Designing a minibinder against a MarR family regulator

The target is a DNA-binding MarR family transcriptional regulator from Actinopolyspora.

Target sequence: MTGTANVPDGVETSARRWREQRPDLDVSPLAVTGGLATASRRIEERLRVVLNEHGLNGWEFDVLATLRTNGEPYEMCPGTIGGHLSVSNSTMTNRINRLESSGLVERHFSPQNRRIIIVRLTERGFEVADRAMSSYLAESKNAIGALSSAEVDQLCGLLRKLNAGVPTTAD

Starting minibinder sequence: LAEELRREVEEAYEVFAYAAKIGKLDESVAQSLIARLNDIERRAEGADDATLRRLLREVDDAFDDFFPAFDRRNQ

Every structure and binding effect described here, however believable, is computed and not measured.

What happens with F67L, a mutation in the binder's third helix, where Phe67 rests against the target's Arg114 and Arg115? The variant scores below the starting sequence, which remains the working design, the one each new mutation is made in. No reliable bound arrangement emerges, so the reason is an inference: a flat aromatic ring probably covers the long arginine side chains better than a branched leucine can.

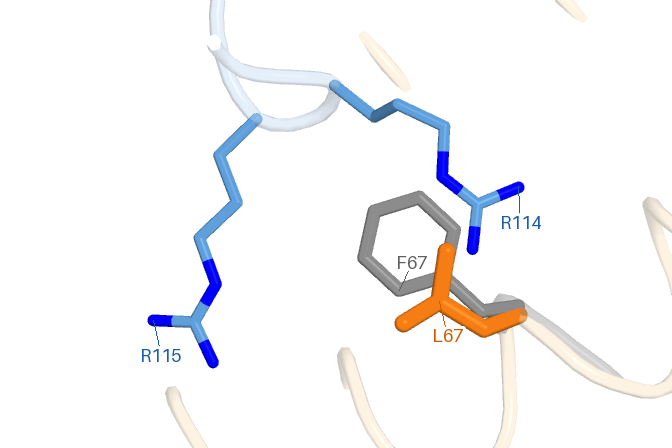
F67L laid onto the earlier pose beside Arg114 and Arg115, with the old side chain gray, the new one orange and target residues blue. Here and below, any dashes link polar atoms that lie close in one sampled model; only those that persist from model to model count as bonds in the text.

Lys21, in the binder's first helix, forms a salt bridge with target Glu100 but also lies near the positive charge of target Arg107. What does reversing its charge with K21E do? The mutation is predicted to be harmless but no help, so lysine stays. Glu21 pairs with Arg107, and elsewhere binder Glu14 loses its hydrogen bond to target Thr93. Trading one charged partner for another seems to come out about even.

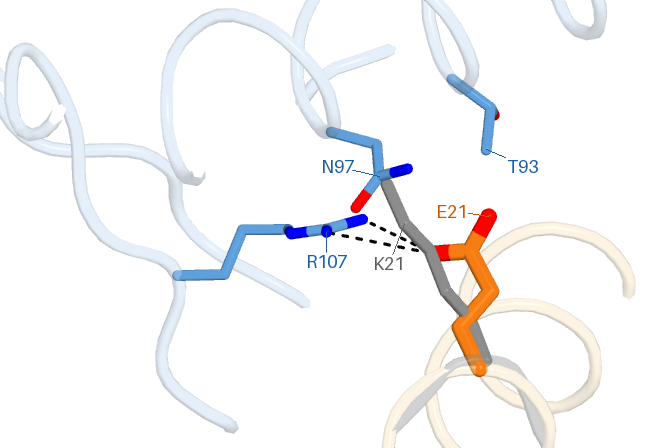
K21E with target Thr93, Asn97 and Arg107, the old binder laid onto the new pose.

Ala19 of the binder's first helix only grazes the target's Phe109. How does A19E fare? It is predicted to impair binding, and the binder can no longer be placed with confidence. There may be little room here for anything much longer than alanine's methyl group.

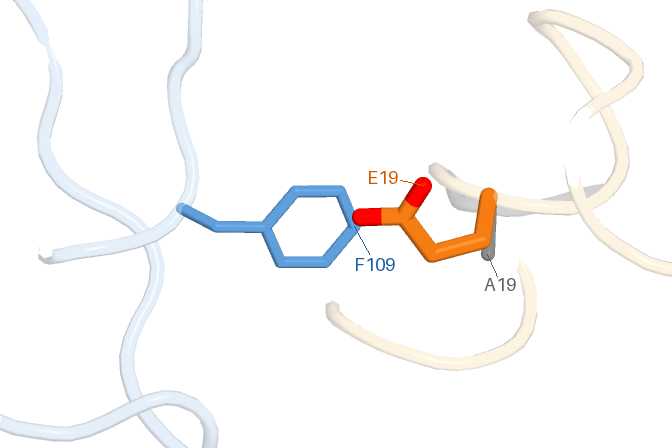
A19E laid onto the earlier pose, next to target Phe109.

And if A19Y puts an aromatic ring in place of that same alanine beside target Phe109? This variant also underperforms in silico, again without a trustworthy model of the complex. Since a charged and an aromatic replacement both lose ground, size is a likelier explanation than charge, and Ala19 is kept.

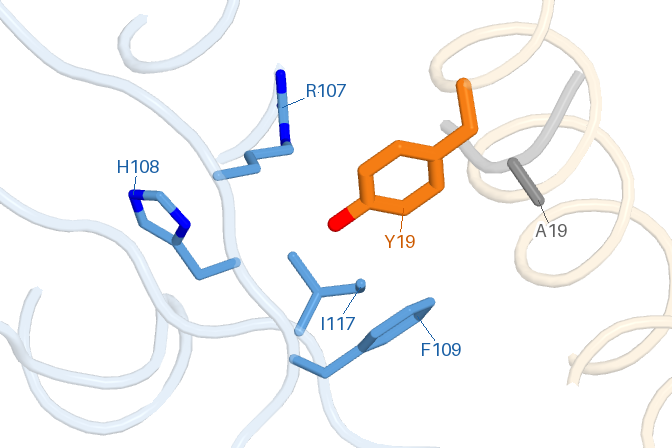
A19Y near target Arg107, His108, Phe109 and Ile117.

The binder's Tyr18, also in the first helix, lies against the target's strand residues Arg107, Phe109 and Ile117, and makes a hydrogen bond to the backbone of Arg107. What follows from Y18L? The result scores below the working design. Its contacts are too uncertain to read, but leucine has neither the ring nor the hydroxyl of tyrosine, and either could matter.

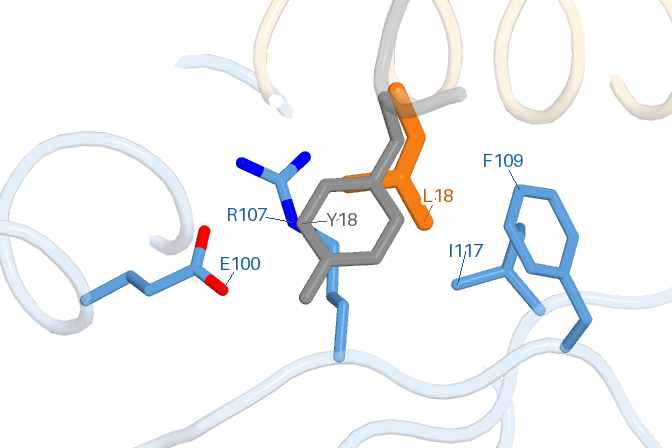
Y18L among target Glu100, Arg107, Phe109 and Ile117.

One helical turn earlier, binder Glu14 touches the target's Pro78 and hydrogen-bonds to its Thr93. What is the effect of E14H? It is predicted to improve binding greatly, and the variant becomes the working design. His14 fits against target Pro78, Asn89, Met92 and Thr93, with hydrogen bonds to Asn89 and Thr93. Next door, binder Tyr13 now meets target Asn89 and Ser90, although the salt bridge from binder Lys21 to target Glu100 disappears. Histidine probably suits this partly polar, partly greasy patch because its ring offers both a packing surface and hydrogen-bonding nitrogens.

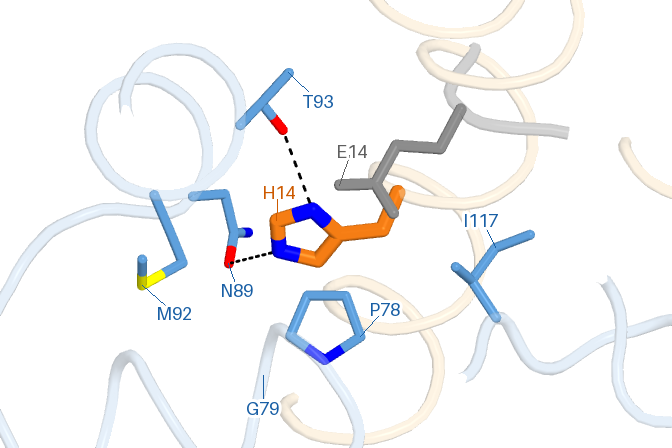
E14H surrounded by target Pro78, Asn89, Met92 and Thr93.

With His14 in place, what does Y18H do to the binder position where tyrosine covers the target's strands and bonds to the Arg107 backbone? It scores far below the working design. His18 still touches target Arg107, Phe109 and Ile117, but the backbone hydrogen bond is gone, as is the one between binder His14 and target Asn89. The shorter side chain presumably cannot reach as far as the tyrosine hydroxyl.

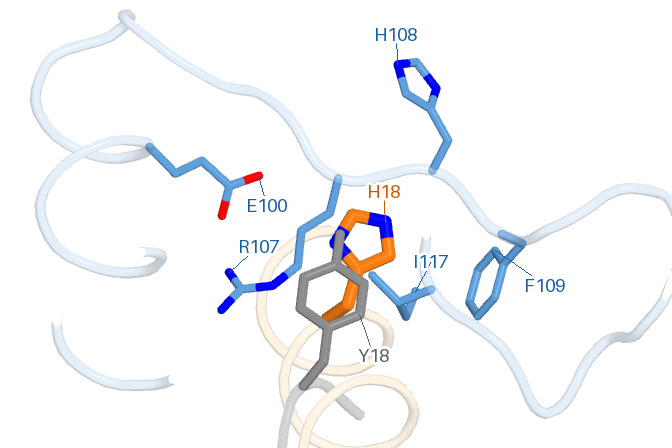
Y18H beside target Arg107, His108, Phe109 and Ile117.

Near the end of the third helix, binder Asp71 forms a salt bridge with Arg114 in a target loop. How does the design respond to D71L? The mutation is predicted to be harmful. Leu71 finds no lasting partner on the target, which suggests that this position contributes through its negative charge, something a hydrocarbon side chain cannot supply.

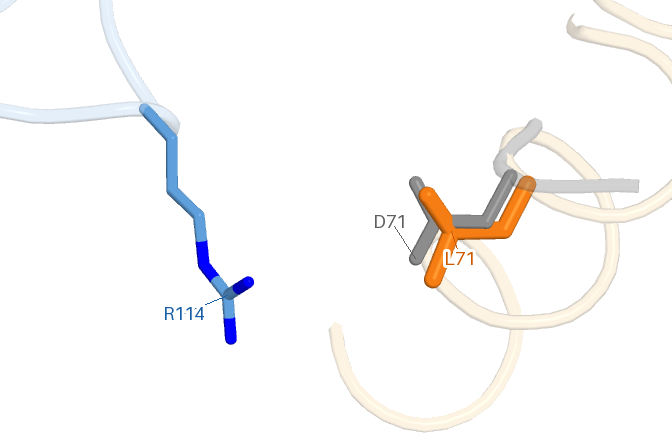
D71L opposite target Arg114.

Binder Tyr13, in the first helix, now leans on the target's Asn89 and Ser90. What comes of Y13L? The variant underperforms in silico by a wide margin. Leu13 makes no consistent contact with the target, and binder His14 stops touching target Met92. The tyrosine ring likely provides reach and a broad face against this helix, and may also help to seat the neighboring histidine.

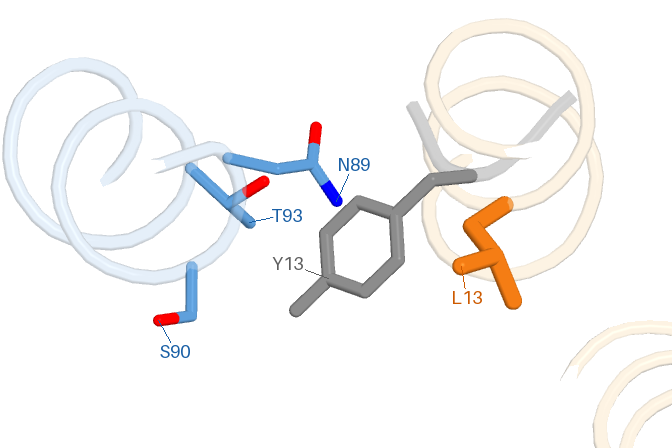
Y13L near target Asn89, Ser90 and Thr93.

What about Y13R, which offers target Asn89 and Ser90 a long, positively charged side chain in place of that tyrosine? Binding is predicted to be severely impaired, and no dependable picture of the complex results. Length alone is apparently not enough, perhaps because a flexible arginine cannot reproduce the fit of a rigid ring.

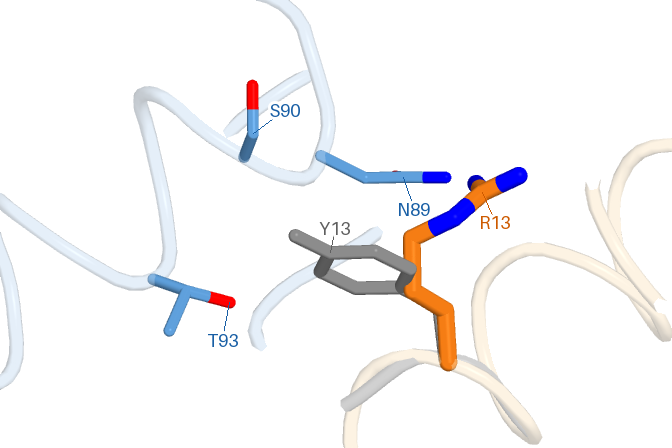
Y13R laid onto the earlier pose, with target Asn89, Ser90 and Thr93.

The next round returns to binder Tyr18, with its strand contacts and its bond to the backbone of target Arg107. How does the larger ring of Y18W compare? It is predicted to be very harmful. Trp18 keeps target Arg107, Phe109 and Ile117 and even adds His108, yet it lacks the backbone hydrogen bond. Binder His14 also loses its bond to target Asn89 and its contact with Met92. Taken with the leucine and histidine results, this suggests that a well-placed hydroxyl counts for more here than extra surface.

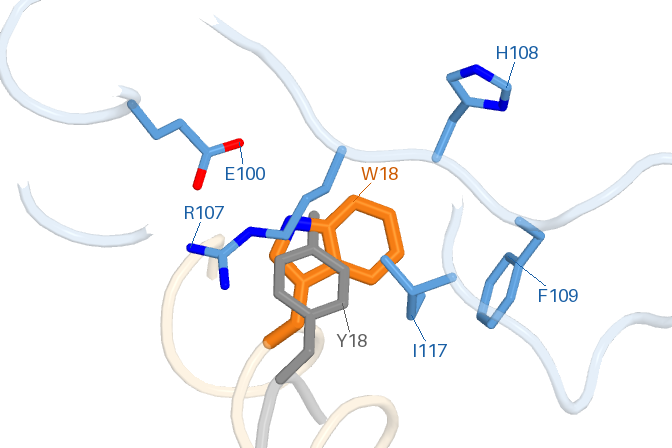
Y18W against target Arg107, His108, Phe109 and Ile117.

In the working design, binder Lys21 rests on the target's Asn97. Does shortening it with K21S make a difference? The two versions score about level, and lysine is retained. Ser21 only brushes target Asn97 and Arg107. With both a charge reversal and a truncation tolerated, this position appears to contribute little.

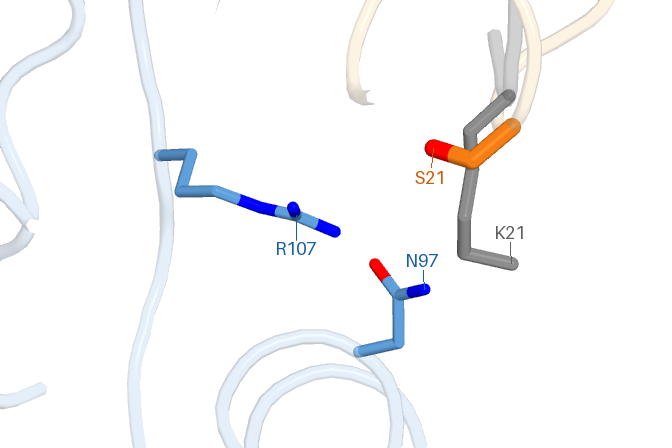
K21S near target Asn97 and Arg107.

Binder His14 sits among the target's Pro78, Asn89, Met92 and Thr93, hydrogen-bonded to the asparagine and the threonine. Where does H14D land? It scores far below the working design. Asp14 touches only target Pro78 and Ile117, and both hydrogen bonds vanish. Like the original glutamate, an acidic side chain seems a poor substitute for a ring that spans this patch.

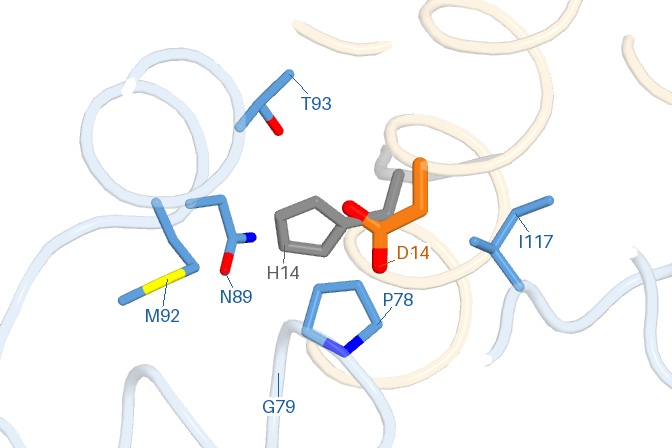
H14D with target Pro78, Asn89, Met92, Thr93 and Ile117.

Next along the first helix, binder Val15 nestles against the target's Arg115, Ile116 and Ile117. What if V15D places a negative charge there? The mutation is predicted to impair binding sharply, leaving the binder's placement uncertain. The likely cost is stripping water from a carboxylate beside two isoleucines, which the nearby arginine apparently does not repay.

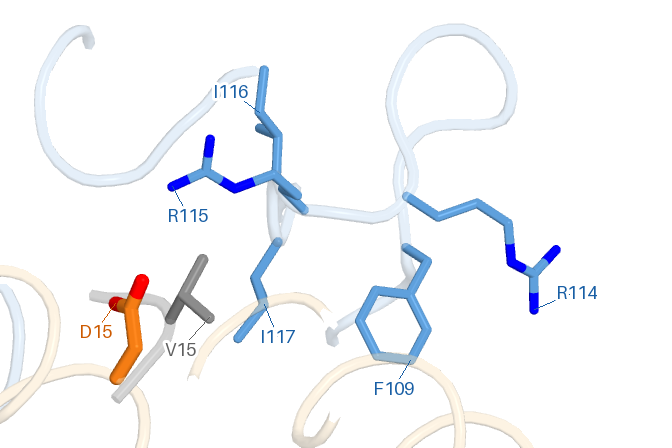
V15D near target Phe109, Arg115, Ile116 and Ile117.

Binder Phe67 still lies across the target's Arg114 and Arg115. How does the small, polar side chain of F67T perform? In silico, it underperforms heavily. Thr67 makes only glancing contact with Arg114 and none with Arg115. Together with the earlier leucine variant, this points to a need for a large, flat surface against the arginine loop.

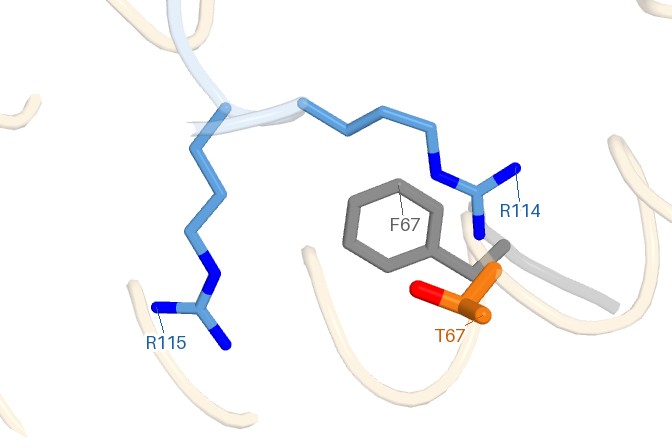
F67T facing target Arg114 and Arg115.

The target's Asn89 and Ser90, which binder Tyr13 covers, are both polar. What happens when Y13N presents them with an amide? The variant scores far below the working design. Asn13 holds no stable contact, and binder His14 loses its hydrogen bond to Asn89. Matching polarity seems of little use if the side chain falls short, and tyrosine stays ahead of aliphatic, charged and polar alternatives alike.

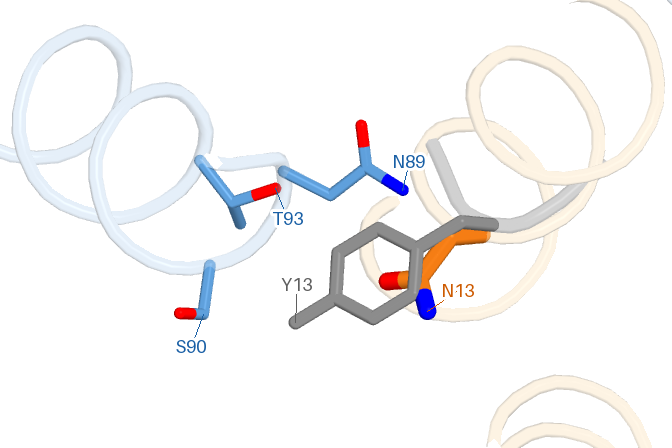
Y13N beside target Asn89, Ser90 and Thr93.

What does H14S do, exchanging the binder ring that contacts target Pro78, Asn89, Met92 and Thr93 for a small hydroxyl side chain? It is predicted to be harmful, though less so than aspartate. Ser14 keeps only Pro78. Meanwhile binder Glu10 reaches target Gly79, and binder Glu11 touches target Cys77 and bonds to the Gly79 backbone. These new contacts, along with serine's lack of charge, may cushion the loss of the ring.

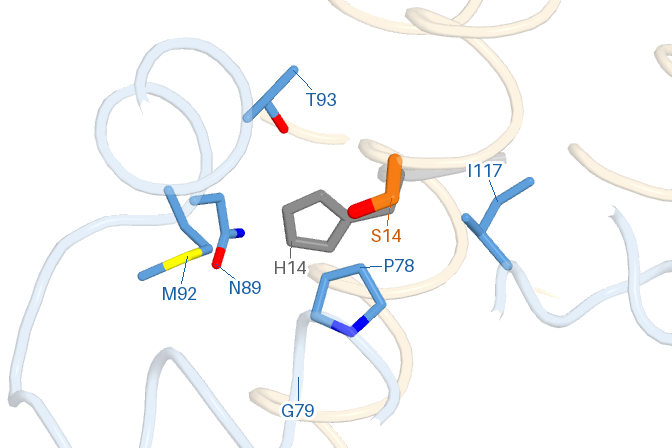
H14S with target Pro78, Gly79, Asn89, Met92 and Thr93.

Binder Glu10, a turn before His14 in the first helix, lies against the target's Asn89. What is the result of trimming it with E10A? The variant outperforms the working design in silico and takes its place. Ala10 only skims target Gly79 and Asn89, and His14 gives up its hydrogen bond to Asn89, so these contacts do not explain the gain. Alanine may stabilize the helix or relieve crowding by a charged group.

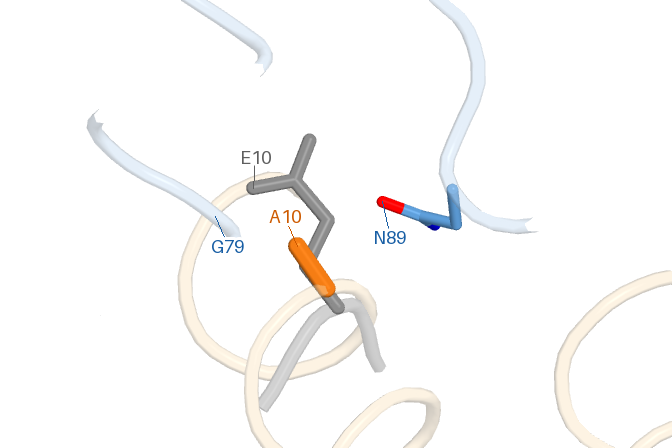
E10A next to target Gly79 and Asn89.

The best design overall carries E14H and E10A. It scores far above the starting sequence, and its interface is predicted with confidence.

Final sequence: LAEELRREVAEAYHVFAYAAKIGKLDESVAQSLIARLNDIERRAEGADDATLRRLLREVDDAFDDFFPAFDRRNQ

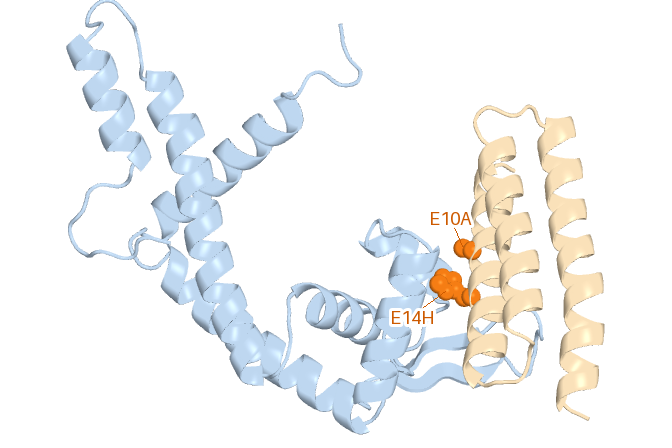
The whole final complex, with the target pale blue, the binder pale orange and the side chains changed by E10A and E14H as orange spheres.

The predictions favor a binder whose first helix presents three particular rings. His14 fills the patch around target Pro78, Asn89, Met92 and Thr93, and keeps a hydrogen bond to Thr93, while its bond to Asn89 appears dispensable. Binder Tyr13 covers target Asn89 and Ser90, and binder Tyr18 lies on the target's strands and bonds to the Arg107 backbone. Around them, the binder does best with a hydrophobic valine at position 15 and small alanines at 10 and 19, whereas position 21 accepts lysine, glutamate or serine.

On the third helix, the predictions favor an aromatic Phe67 against target Arg114 and Arg115, and an acidic Asp71 paired with Arg114. Binder Asp60 and Phe63 also meet target Arg115, binder Phe70 meets target Phe109, and Glu11 of the first helix meets target Cys77 and Gly79, though no round tests these positions. The binder changes to avoid are acids at 14 or 15, serine at 14, bulk at 19, leucine in place of the charge at 71, non-aromatic side chains at 13 or 67, and the replacement of Tyr18, even by the rings of histidine or tryptophan.